# A nanobody interface on a DUF4186 domain-containing protein

The surface that the nanobody covered on the DUF4186 domain-containing protein was largely helical and brought together the two ends of the target chain. It offered aromatic and aliphatic side chains, bordered by lysines and an acidic C-terminus. All structures and shifts in binding described here came from a computational assessment of modelled complexes, not from measurement.

Target sequence: MSDYRKYKEIYKKLIKSKFRAKFQLNKQNKEYINDKGIDKIQTHAFEFLNTRIKPDFIKNDGKQTYMKGHPVFIAQHATATCCRECIEKWHDFPKNRELNDKEIEYLVGPIMFWINIQMMD

Starting nanobody: EVQLVESGGGLVQPGGSLRLSCAASGFLIKDHKVSWVRQAPGKGLEWIGRISDDGSTAYNPSLKSLVTISRDNSKNTLYLQMNSLRAEDTATYYCARKDKKNRRIVYWGQGTTVTVSS

The predicted pose of the binder on its target:
Amino acid sequence: MSDYRKYKEIYKKLIKSKFRAKFQLNKQNKEYINDKGIDKIQTHAFEFLNTRIKPDFIKNDGKQTYMKGHPVFIAQHATATCCRECIEKWHDFPKNRELNDKEIEYLVGPIMFWINIQMMD
Amino acid sequence: EVQLVESGGGLVQPGGSLRLSCAASGFLIKDHKVSWVRQAPGKGLEWIGRISDDGSTAYNPSLKSLVTISRDNSKNTLYLQMNSLRAEDTATYYCARKDKKNRRIVYWGQGTTVTVSS
């Protein structure tokens, strides 16, 4: 599967960013993930992206992803999938149109890759 | 140079068992947390579990009943025992560890492929 290799490459770029590299999951986040199971967390990631990120117009773009709470929110900030401006800059998906299903599927990849690395601690 | 090399993958029947190995060089397994992770075709990465420097283990709760992680410090080798294998356990299996100084850096093996099929 080639997706693992491309997620490794974007991850290497993200850890070089001082802002992106500072995000971590705490013990409570990890307990939540273990309690719900990783498949459910991935489902949550799809739901959050489809409702909060996908639309072609987002009021208050840049503020639609909380900085705390659900582990996916933290992962979105760590992987630059938290807003359309960040997604355009880091993942090359234009901000002036609705994201398609393949683009949403792609963006879930870095999120889940990052979460799994956090679980290695 | 830190290297991790996985082996022991192959074809196994449903319900079968398999032990994977991860040979380490450039560091001592006894001094680090080392993890097993896997990636099934078309799916994201999934953390399986780890063994810590003190020998304690932690597992992904959804896989805990199916897997056991152990090590042999004299051979500098990590093991993953898998039992009651199912088709959904078909994946490439990797061992990985984080750098001690910069925990954002991850060292990965090249992986070993397990196929569970009749």

Numbering is sequential along each chain and follows no antibody scheme. Residues belong to the binder unless identified as the target's. Each step was applied to, and compared with, the current lead, meaning the best design up to that point.

## CDR3 and the target's C-terminus

The first step combined p.Lys98Pro, p.Arg104Tyr and p.Ile105Lys. Lys98 had lain against target Ile117, Met120 and Asp121, hydrogen-bonding to the isoleucine's backbone and forming a salt bridge with the aspartate. Arg104 had contacted target Ile15 and Ala21, its backbone bonded to target Tyr11, while Ile105 grazed target Ile15. Predicted affinity decreased. No reliable pose emerged, possibly because proline restricted the CDR3 backbone.

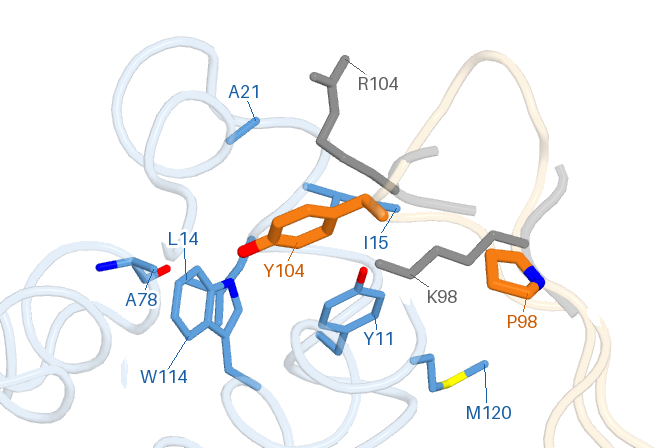
Changes p.Arg104Tyr and p.Lys98Pro are laid onto the earlier pose near target Tyr11, Ile15 and Met120, with old side chains gray, new ones orange and target residues blue. Only one of the repeated predictions is pictured each time, with dashes for its possible hydrogen bonds; only those that persist from model to model count as bonds in the text.

Next came p.Ser35Thr, p.Ala96Gly and p.Arg97Leu. Ser35 had rested on target Met120, which the other two only brushed. Predicted affinity was essentially unchanged, and the starting design remained the current lead. The replacements made similar contacts, while gains and losses elsewhere may have cancelled out.

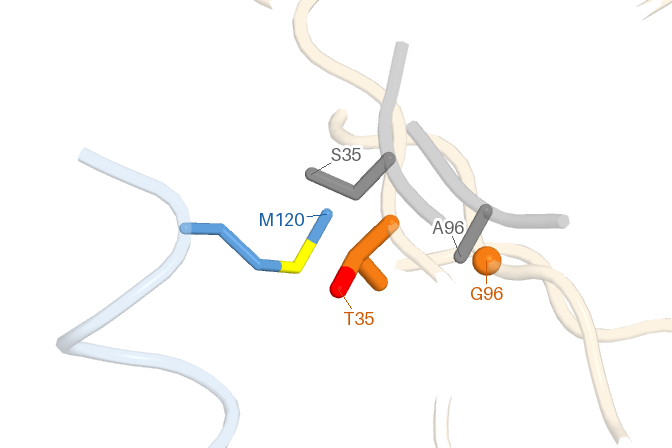
Changes p.Ser35Thr and p.Ala96Gly are shown beside target Met120.

The pair p.Lys98Phe and p.Arg104Ser replaced the salt-bridging lysine and the arginine lying across target Ile15 and Ala21. The calculation disfavored it. Phe98 kept the lysine's neighbours without its polar bonds, and Ser104 no longer reached target Ala21; either loss could have mattered.

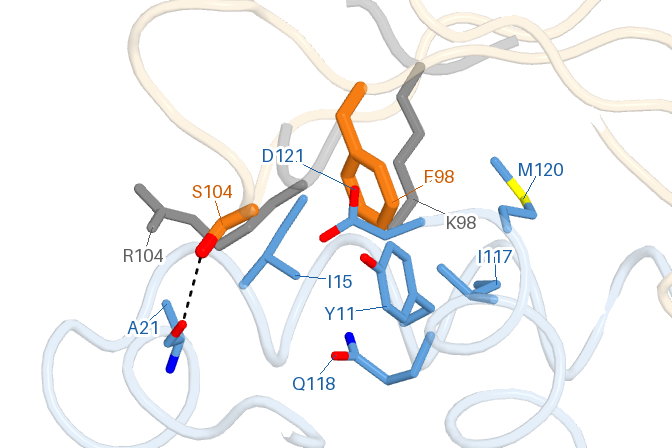
Changes p.Lys98Phe and p.Arg104Ser appear with target Ile15, Ala21, Ile117 and Asp121.

With p.Ser35Tyr and p.Lys98Val, two residues touching target Met120 were exchanged together. Predicted affinity decreased sharply, and the binder could not be placed with confidence. Crowding by tyrosine and removal of the lysine's charge were both plausible causes.

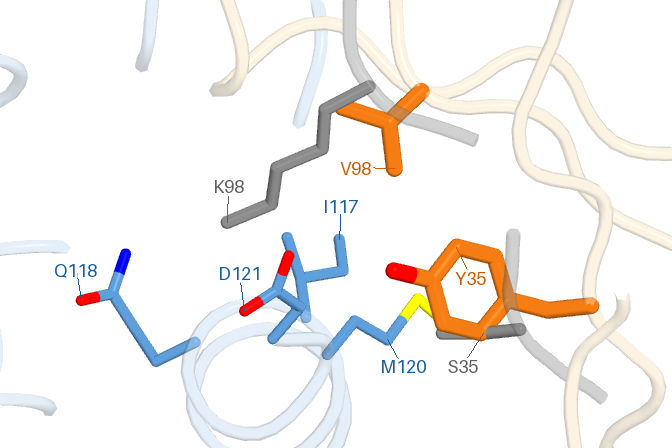
Changes p.Lys98Val and p.Ser35Tyr are drawn with target Ile117, Met120 and Asp121.

## CDR2 and the flanks of the site

The following step paired p.Arg50Asn with p.Arg104Leu. Arg50 had only skimmed target Met119, Met120 and Asp121, whereas Arg104 lay on target Ile15 and Ala21. Predicted affinity increased, making this variant the current lead. Asn50 hydrogen-bonded to the backbone of target Met120, Lys33 bonded to that of target Asp121, and Leu104 preserved the arginine's contacts. The short amide probably suited the exposed backbone better than a long, flexible arginine.

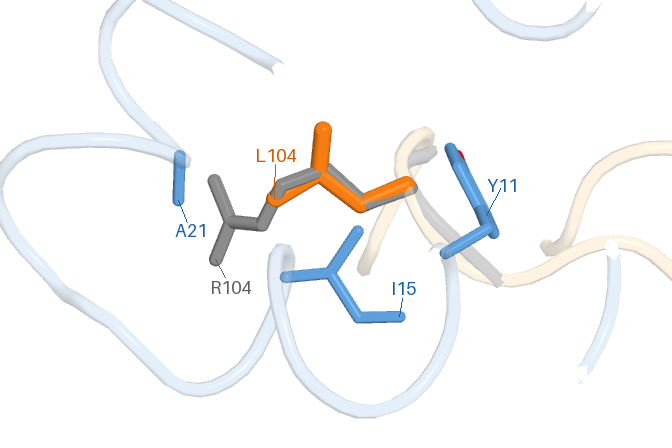
Change p.Arg104Leu is shown against target Tyr11, Ile15 and Ala21.

Changes p.Leu28Ser, p.Asp53Lys and p.Ala58Trp involved residues with no persistent target contact. The calculation favored them, and all three were carried forward. Trp58 lightly touched target Asn34 and Asn50 gained a bond to the backbone of target Met119, but Ser28 and Lys53 stayed unengaged. These small differences did not clearly explain the gain.

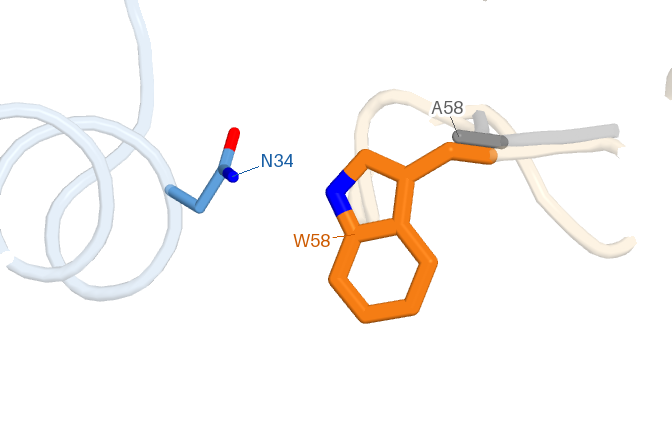
Change p.Ala58Trp is shown near target Asn34.

In p.Lys98Ser with p.Ile105Leu, the lysine bonded to target Ile117 and Asp121 was replaced alongside a marginal neighbour of target Ile15. A large decrease in predicted affinity followed, with no dependable pose. Serine was probably too short to supply the lysine's packing or polar bonds.

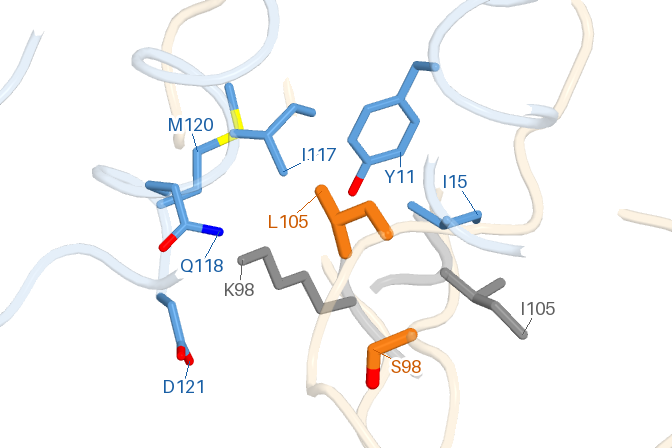
Changes p.Lys98Ser and p.Ile105Leu appear with target Ile15, Ile117 and Asp121.

Two reversions, p.Asn50Arg and p.Leu104Arg, accompanied p.Trp58Ser. On the target, Asn50 had engaged Met119 and Met120, Leu104 had covered Ile15 and Ala21, and Trp58 had grazed Asn34. This set was disfavored by the calculation. Arg104 added contacts, including target Gln24, but Arg50 bonded to the backbone of target Asp121 while Lys33 lost its bond there. The arrangement around Asn50 thus seemed preferable.

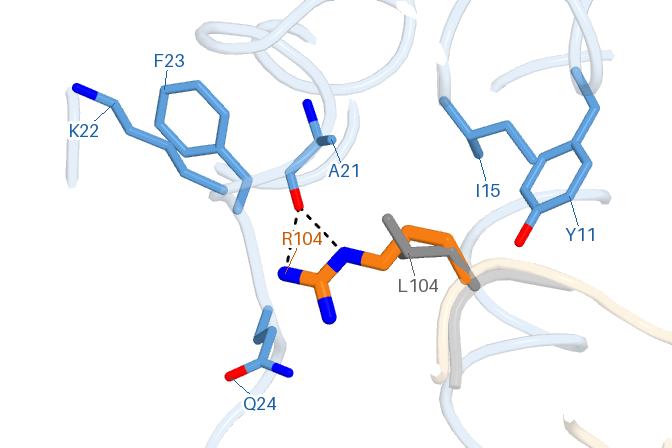
Change p.Leu104Arg is drawn with target Tyr11, Ile15, Ala21 and Gln24.

## Around target Met120

Another step introduced p.Ser35Val and p.Ile105Pro, where serine had met target Met120 and isoleucine had brushed target Ile15. Predicted affinity decreased steeply. The pose was uncertain, leaving the cause open, although valine adds branching and proline removes a backbone hydrogen-bond donor.

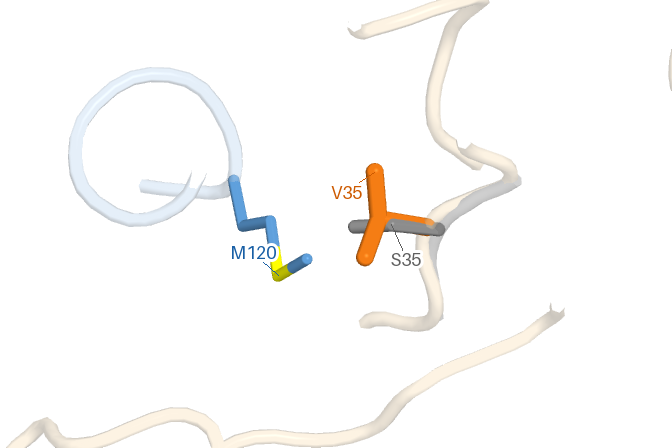
Change p.Ser35Val is laid onto the earlier pose beside target Met120.

Changes p.Asn50Ile, p.Lys98Phe and p.Leu104Glu replaced the hydrogen-bond partners of target Met119 and Ile117, and the leucine on target Ile15 and Ala21. The calculation disfavored the result. Both bonds disappeared, Phe98 touched only target Asp121, and Glu104 lacked the backbone bond to target Tyr11. The thinner polar network was a likely cause.

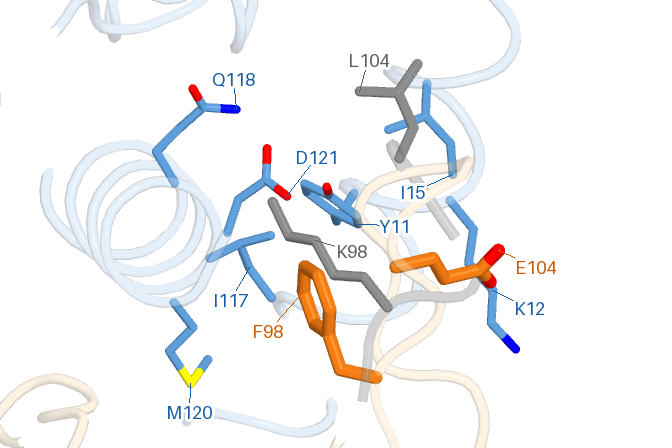
Changes p.Lys98Phe and p.Leu104Glu appear with target Tyr11, Ile15, Ile117 and Asp121.

Both residues altered by p.Ser35Met and p.Asn50Tyr had pressed against target Met120. Predicted affinity decreased. Met35 additionally reached target Phe113, but the binder shifted and Tyr50 found no lasting partner, suggesting that the larger pair did not fit the earlier pose.

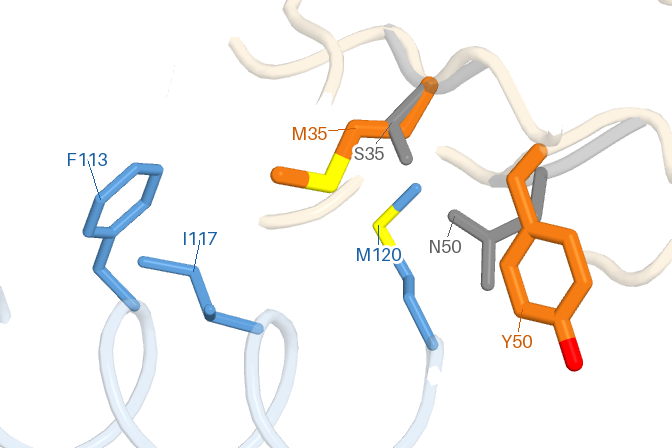
Changes p.Ser35Met and p.Asn50Tyr are shown near target Phe113 and Met120, with the old binder laid onto the new pose.

The same neighbours of target Met120 underwent p.Ser35Arg and p.Asn50Phe, together with p.Arg103Lys. Arg103, originally salt-bridged to target Asp121, by then hardly met it. The calculation strongly disfavored this variant and gave no trustworthy pose. A long, charged side chain may have been hard to accommodate beside the methionine.

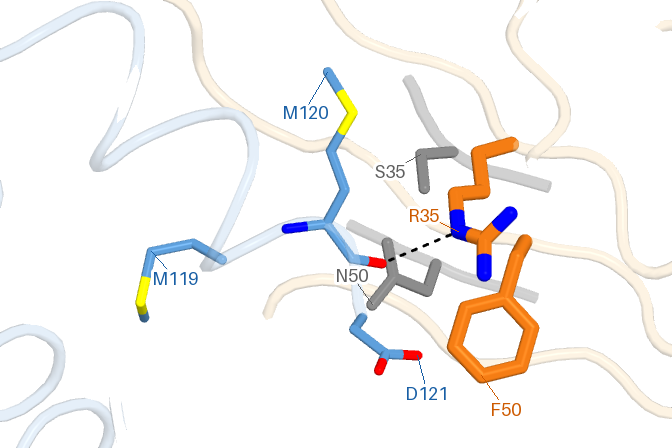
Changes p.Ser35Arg and p.Asn50Phe are drawn with target Met119, Met120 and Asp121.

The next combination was p.Asn50Val, p.Ala96Ser and p.Leu104Ile. Asn50 and Ala96 had both contacted target Met120, and Leu104 had spanned target Ile15 and Ala21. Predicted affinity decreased markedly. Val50 and Ser96 scarcely reached the methionine, the bond to target Met119 was gone, and Ile104 lost target Ala21. Several small losses apparently added up.

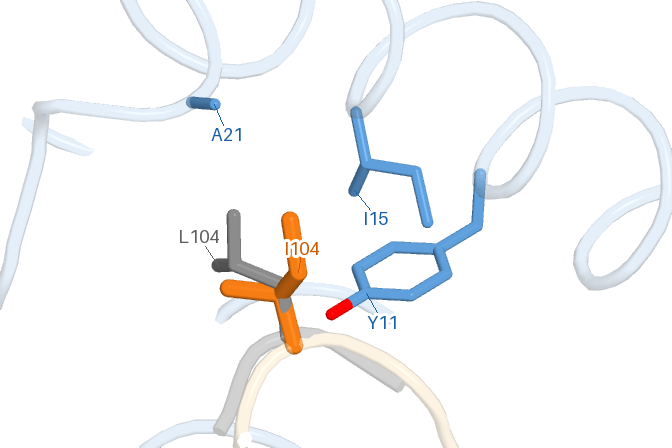
Change p.Leu104Ile is shown against target Tyr11, Ile15 and Ala21.

Changes p.Ser35Thr and p.Asn50Gln each added one carbon to a residue touching target Met120. They were disfavored by the calculation. Thr35 kept its contact, but Gln50 lacked the bond to target Met119, and Val37 and Trp47 lost target Met120. Since Thr35 had been tolerated earlier, the longer amide was the likelier cause.

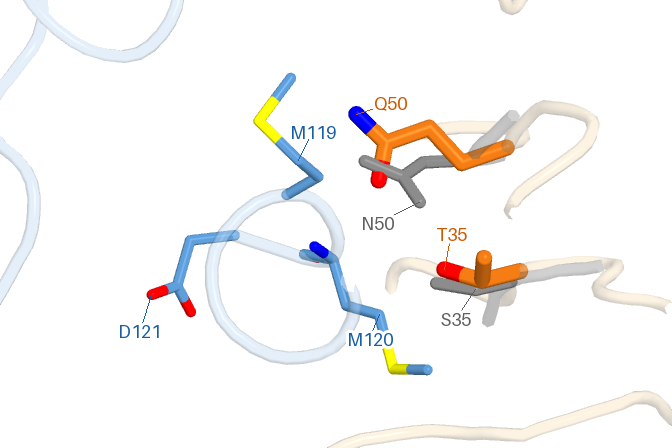
Changes p.Asn50Gln and p.Ser35Thr appear beside target Met119, Met120 and Asp121.

In p.Ser35Tyr with p.Arg103Ile, the serine on target Met120 was exchanged along with the arginine skimming target Asp121. The decrease in predicted affinity was large, and the pose was unresolved. As with the previous Tyr35 variant, limited room for a ring was a reasonable inference.

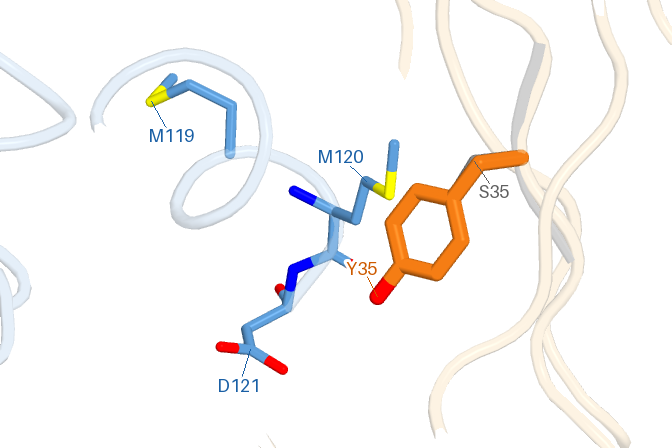
Change p.Ser35Tyr is laid onto the earlier pose near target Met119, Met120 and Asp121.

## The loops facing target Ala21 and Asp121

Changes p.Lys98Leu and p.Leu104Tyr replaced the lysine bonded to target Ile117 and Asp121 and the leucine over target Ile15 and Ala21. Predicted affinity increased, and both entered the current lead. Leu98 retained packing against target Ile117, Met120 and Asp121, while Lys100 took over the salt bridge. Tyr104 kept the backbone bond to target Tyr11 and both touched and hydrogen-bonded to target Gln24. Position 98 apparently needed no charge when a neighbour supplied it. In hindsight, Tyr104 was probably not the obstacle in the first step.

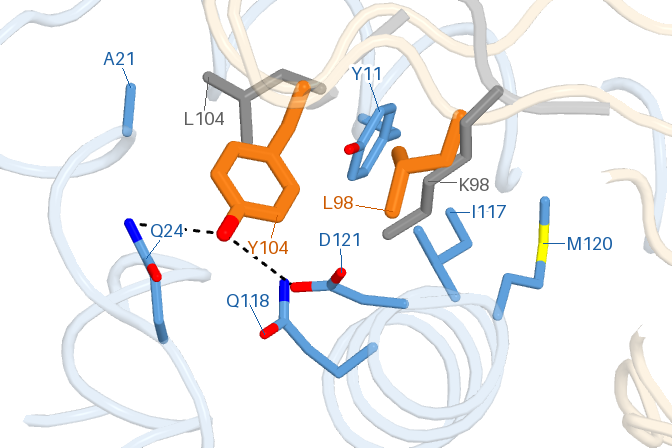
Changes p.Lys98Leu and p.Leu104Tyr are drawn with target Tyr11, Gln24, Ile117, Met120 and Asp121.

In CDR1, p.Lys33Phe and p.Ser35Ile altered residues resting on target Asp121 and Met120, respectively. The calculation heavily disfavored them. Both new side chains touched target Met120, and Ile35 reached target Phe113, but the binder moved and Leu45 lost its backbone bond to target Asn116. The added bulk seemed to cost framework contacts.

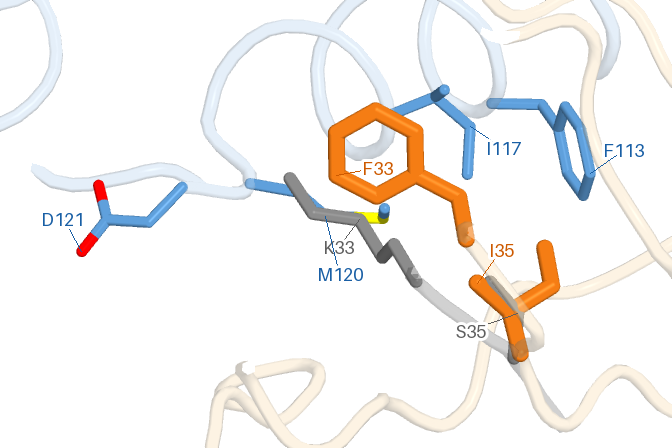
Changes p.Lys33Phe and p.Ser35Ile appear near target Phe113, Met120 and Asp121, with the old binder laid onto the new pose.

CDR2 received p.Asn50Arg, p.Ser52Asp and p.Trp58Tyr. Asn50 had bonded to target Met119, Ser52 had no steady partner, and Trp58 by then lay against target Lys30. Predicted affinity decreased greatly. Arg50 only skimmed the target's C-terminus, Tyr58 made no lasting contact, and Trp47 also lost its bond to target Met119. Weaker anchoring of that backbone probably contributed.

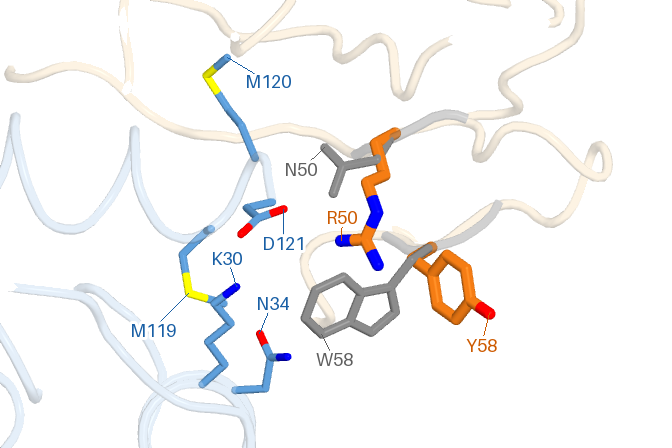
Changes p.Asn50Arg and p.Trp58Tyr are shown with target Lys30, Asn34, Met119 and Met120.

Changes p.Leu98Asn and p.Arg103Asn removed the leucine on target Ile117, Met120 and Asp121 and an arginine loosely adjoining target Ile15, Lys16 and Lys18. The pair was strongly disfavored by the calculation. Asn98 made only glancing contacts, and Tyr104 lost its packing on target Gln24. A short polar amide was presumably a poor substitute for leucine's hydrocarbon surface.

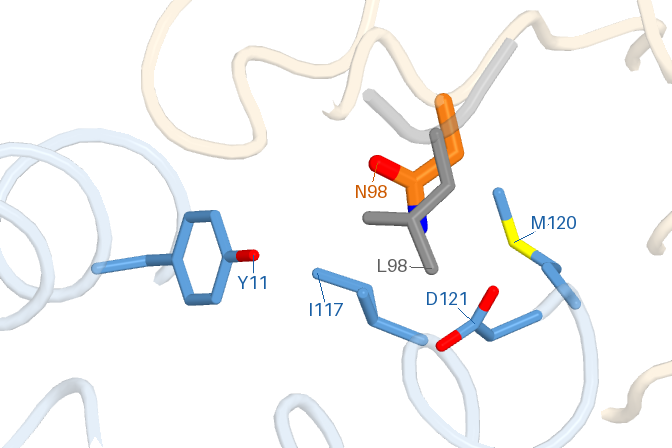
Change p.Leu98Asn is drawn with target Tyr11, Ile117, Met120 and Asp121.

## The interface as a whole

The best design carried p.Leu28Ser, p.Arg50Asn, p.Asp53Lys, p.Ala58Trp, p.Lys98Leu and p.Arg104Tyr. Its predicted affinity had increased greatly over the start, and its interface was modelled with confidence.

Final nanobody: EVQLVESGGGLVQPGGSLRLSCAASGFSIKDHKVSWVRQAPGKGLEWIGNISKDGSTWYNPSLKSLVTISRDNSKNTLYLQMNSLRAEDTATYYCARLDKKNRYIVYWGQGTTVTVSS

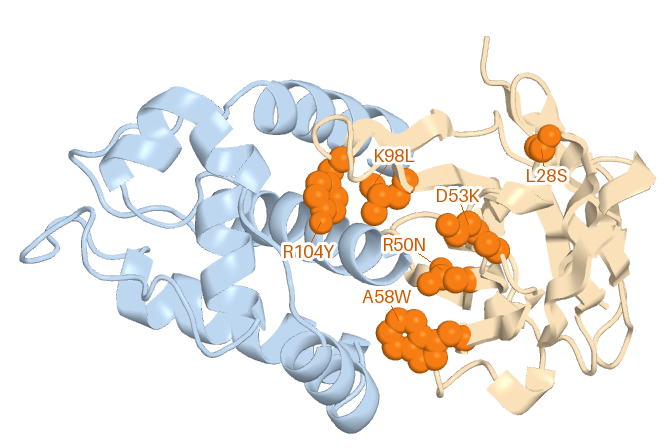
The whole final complex shows the target in pale blue and the binder in pale orange, with side chains that differ from the start as orange spheres.

The predictions favored a binder that enclosed target Met120 with Ser35, Val37, Trp47, Asn50, Ala96 and Leu98. Unvaried residues carried much of the remaining interface: Leu45 and Trp47 made backbone bonds to target Asn116, and Trp108 covered target Tyr4, Lys8, Phe113 and Ile117.

The preferred side chains were a small one at position 35, a short amide at 50 to bond with the target backbone, and leucine or lysine at 98 for aliphatic packing, with a lysine at 98 or 100 pairing with target Asp121. At the edges, the favored design placed Tyr104 on target Gln24 and Trp58 on target Lys30. The calculation disfavored variants with bulk at 35, any tested replacement of Asn50, proline at 98 or 105, or short or aromatic residues at 98. Because every step combined changes, these preferences for individual positions remained inferences.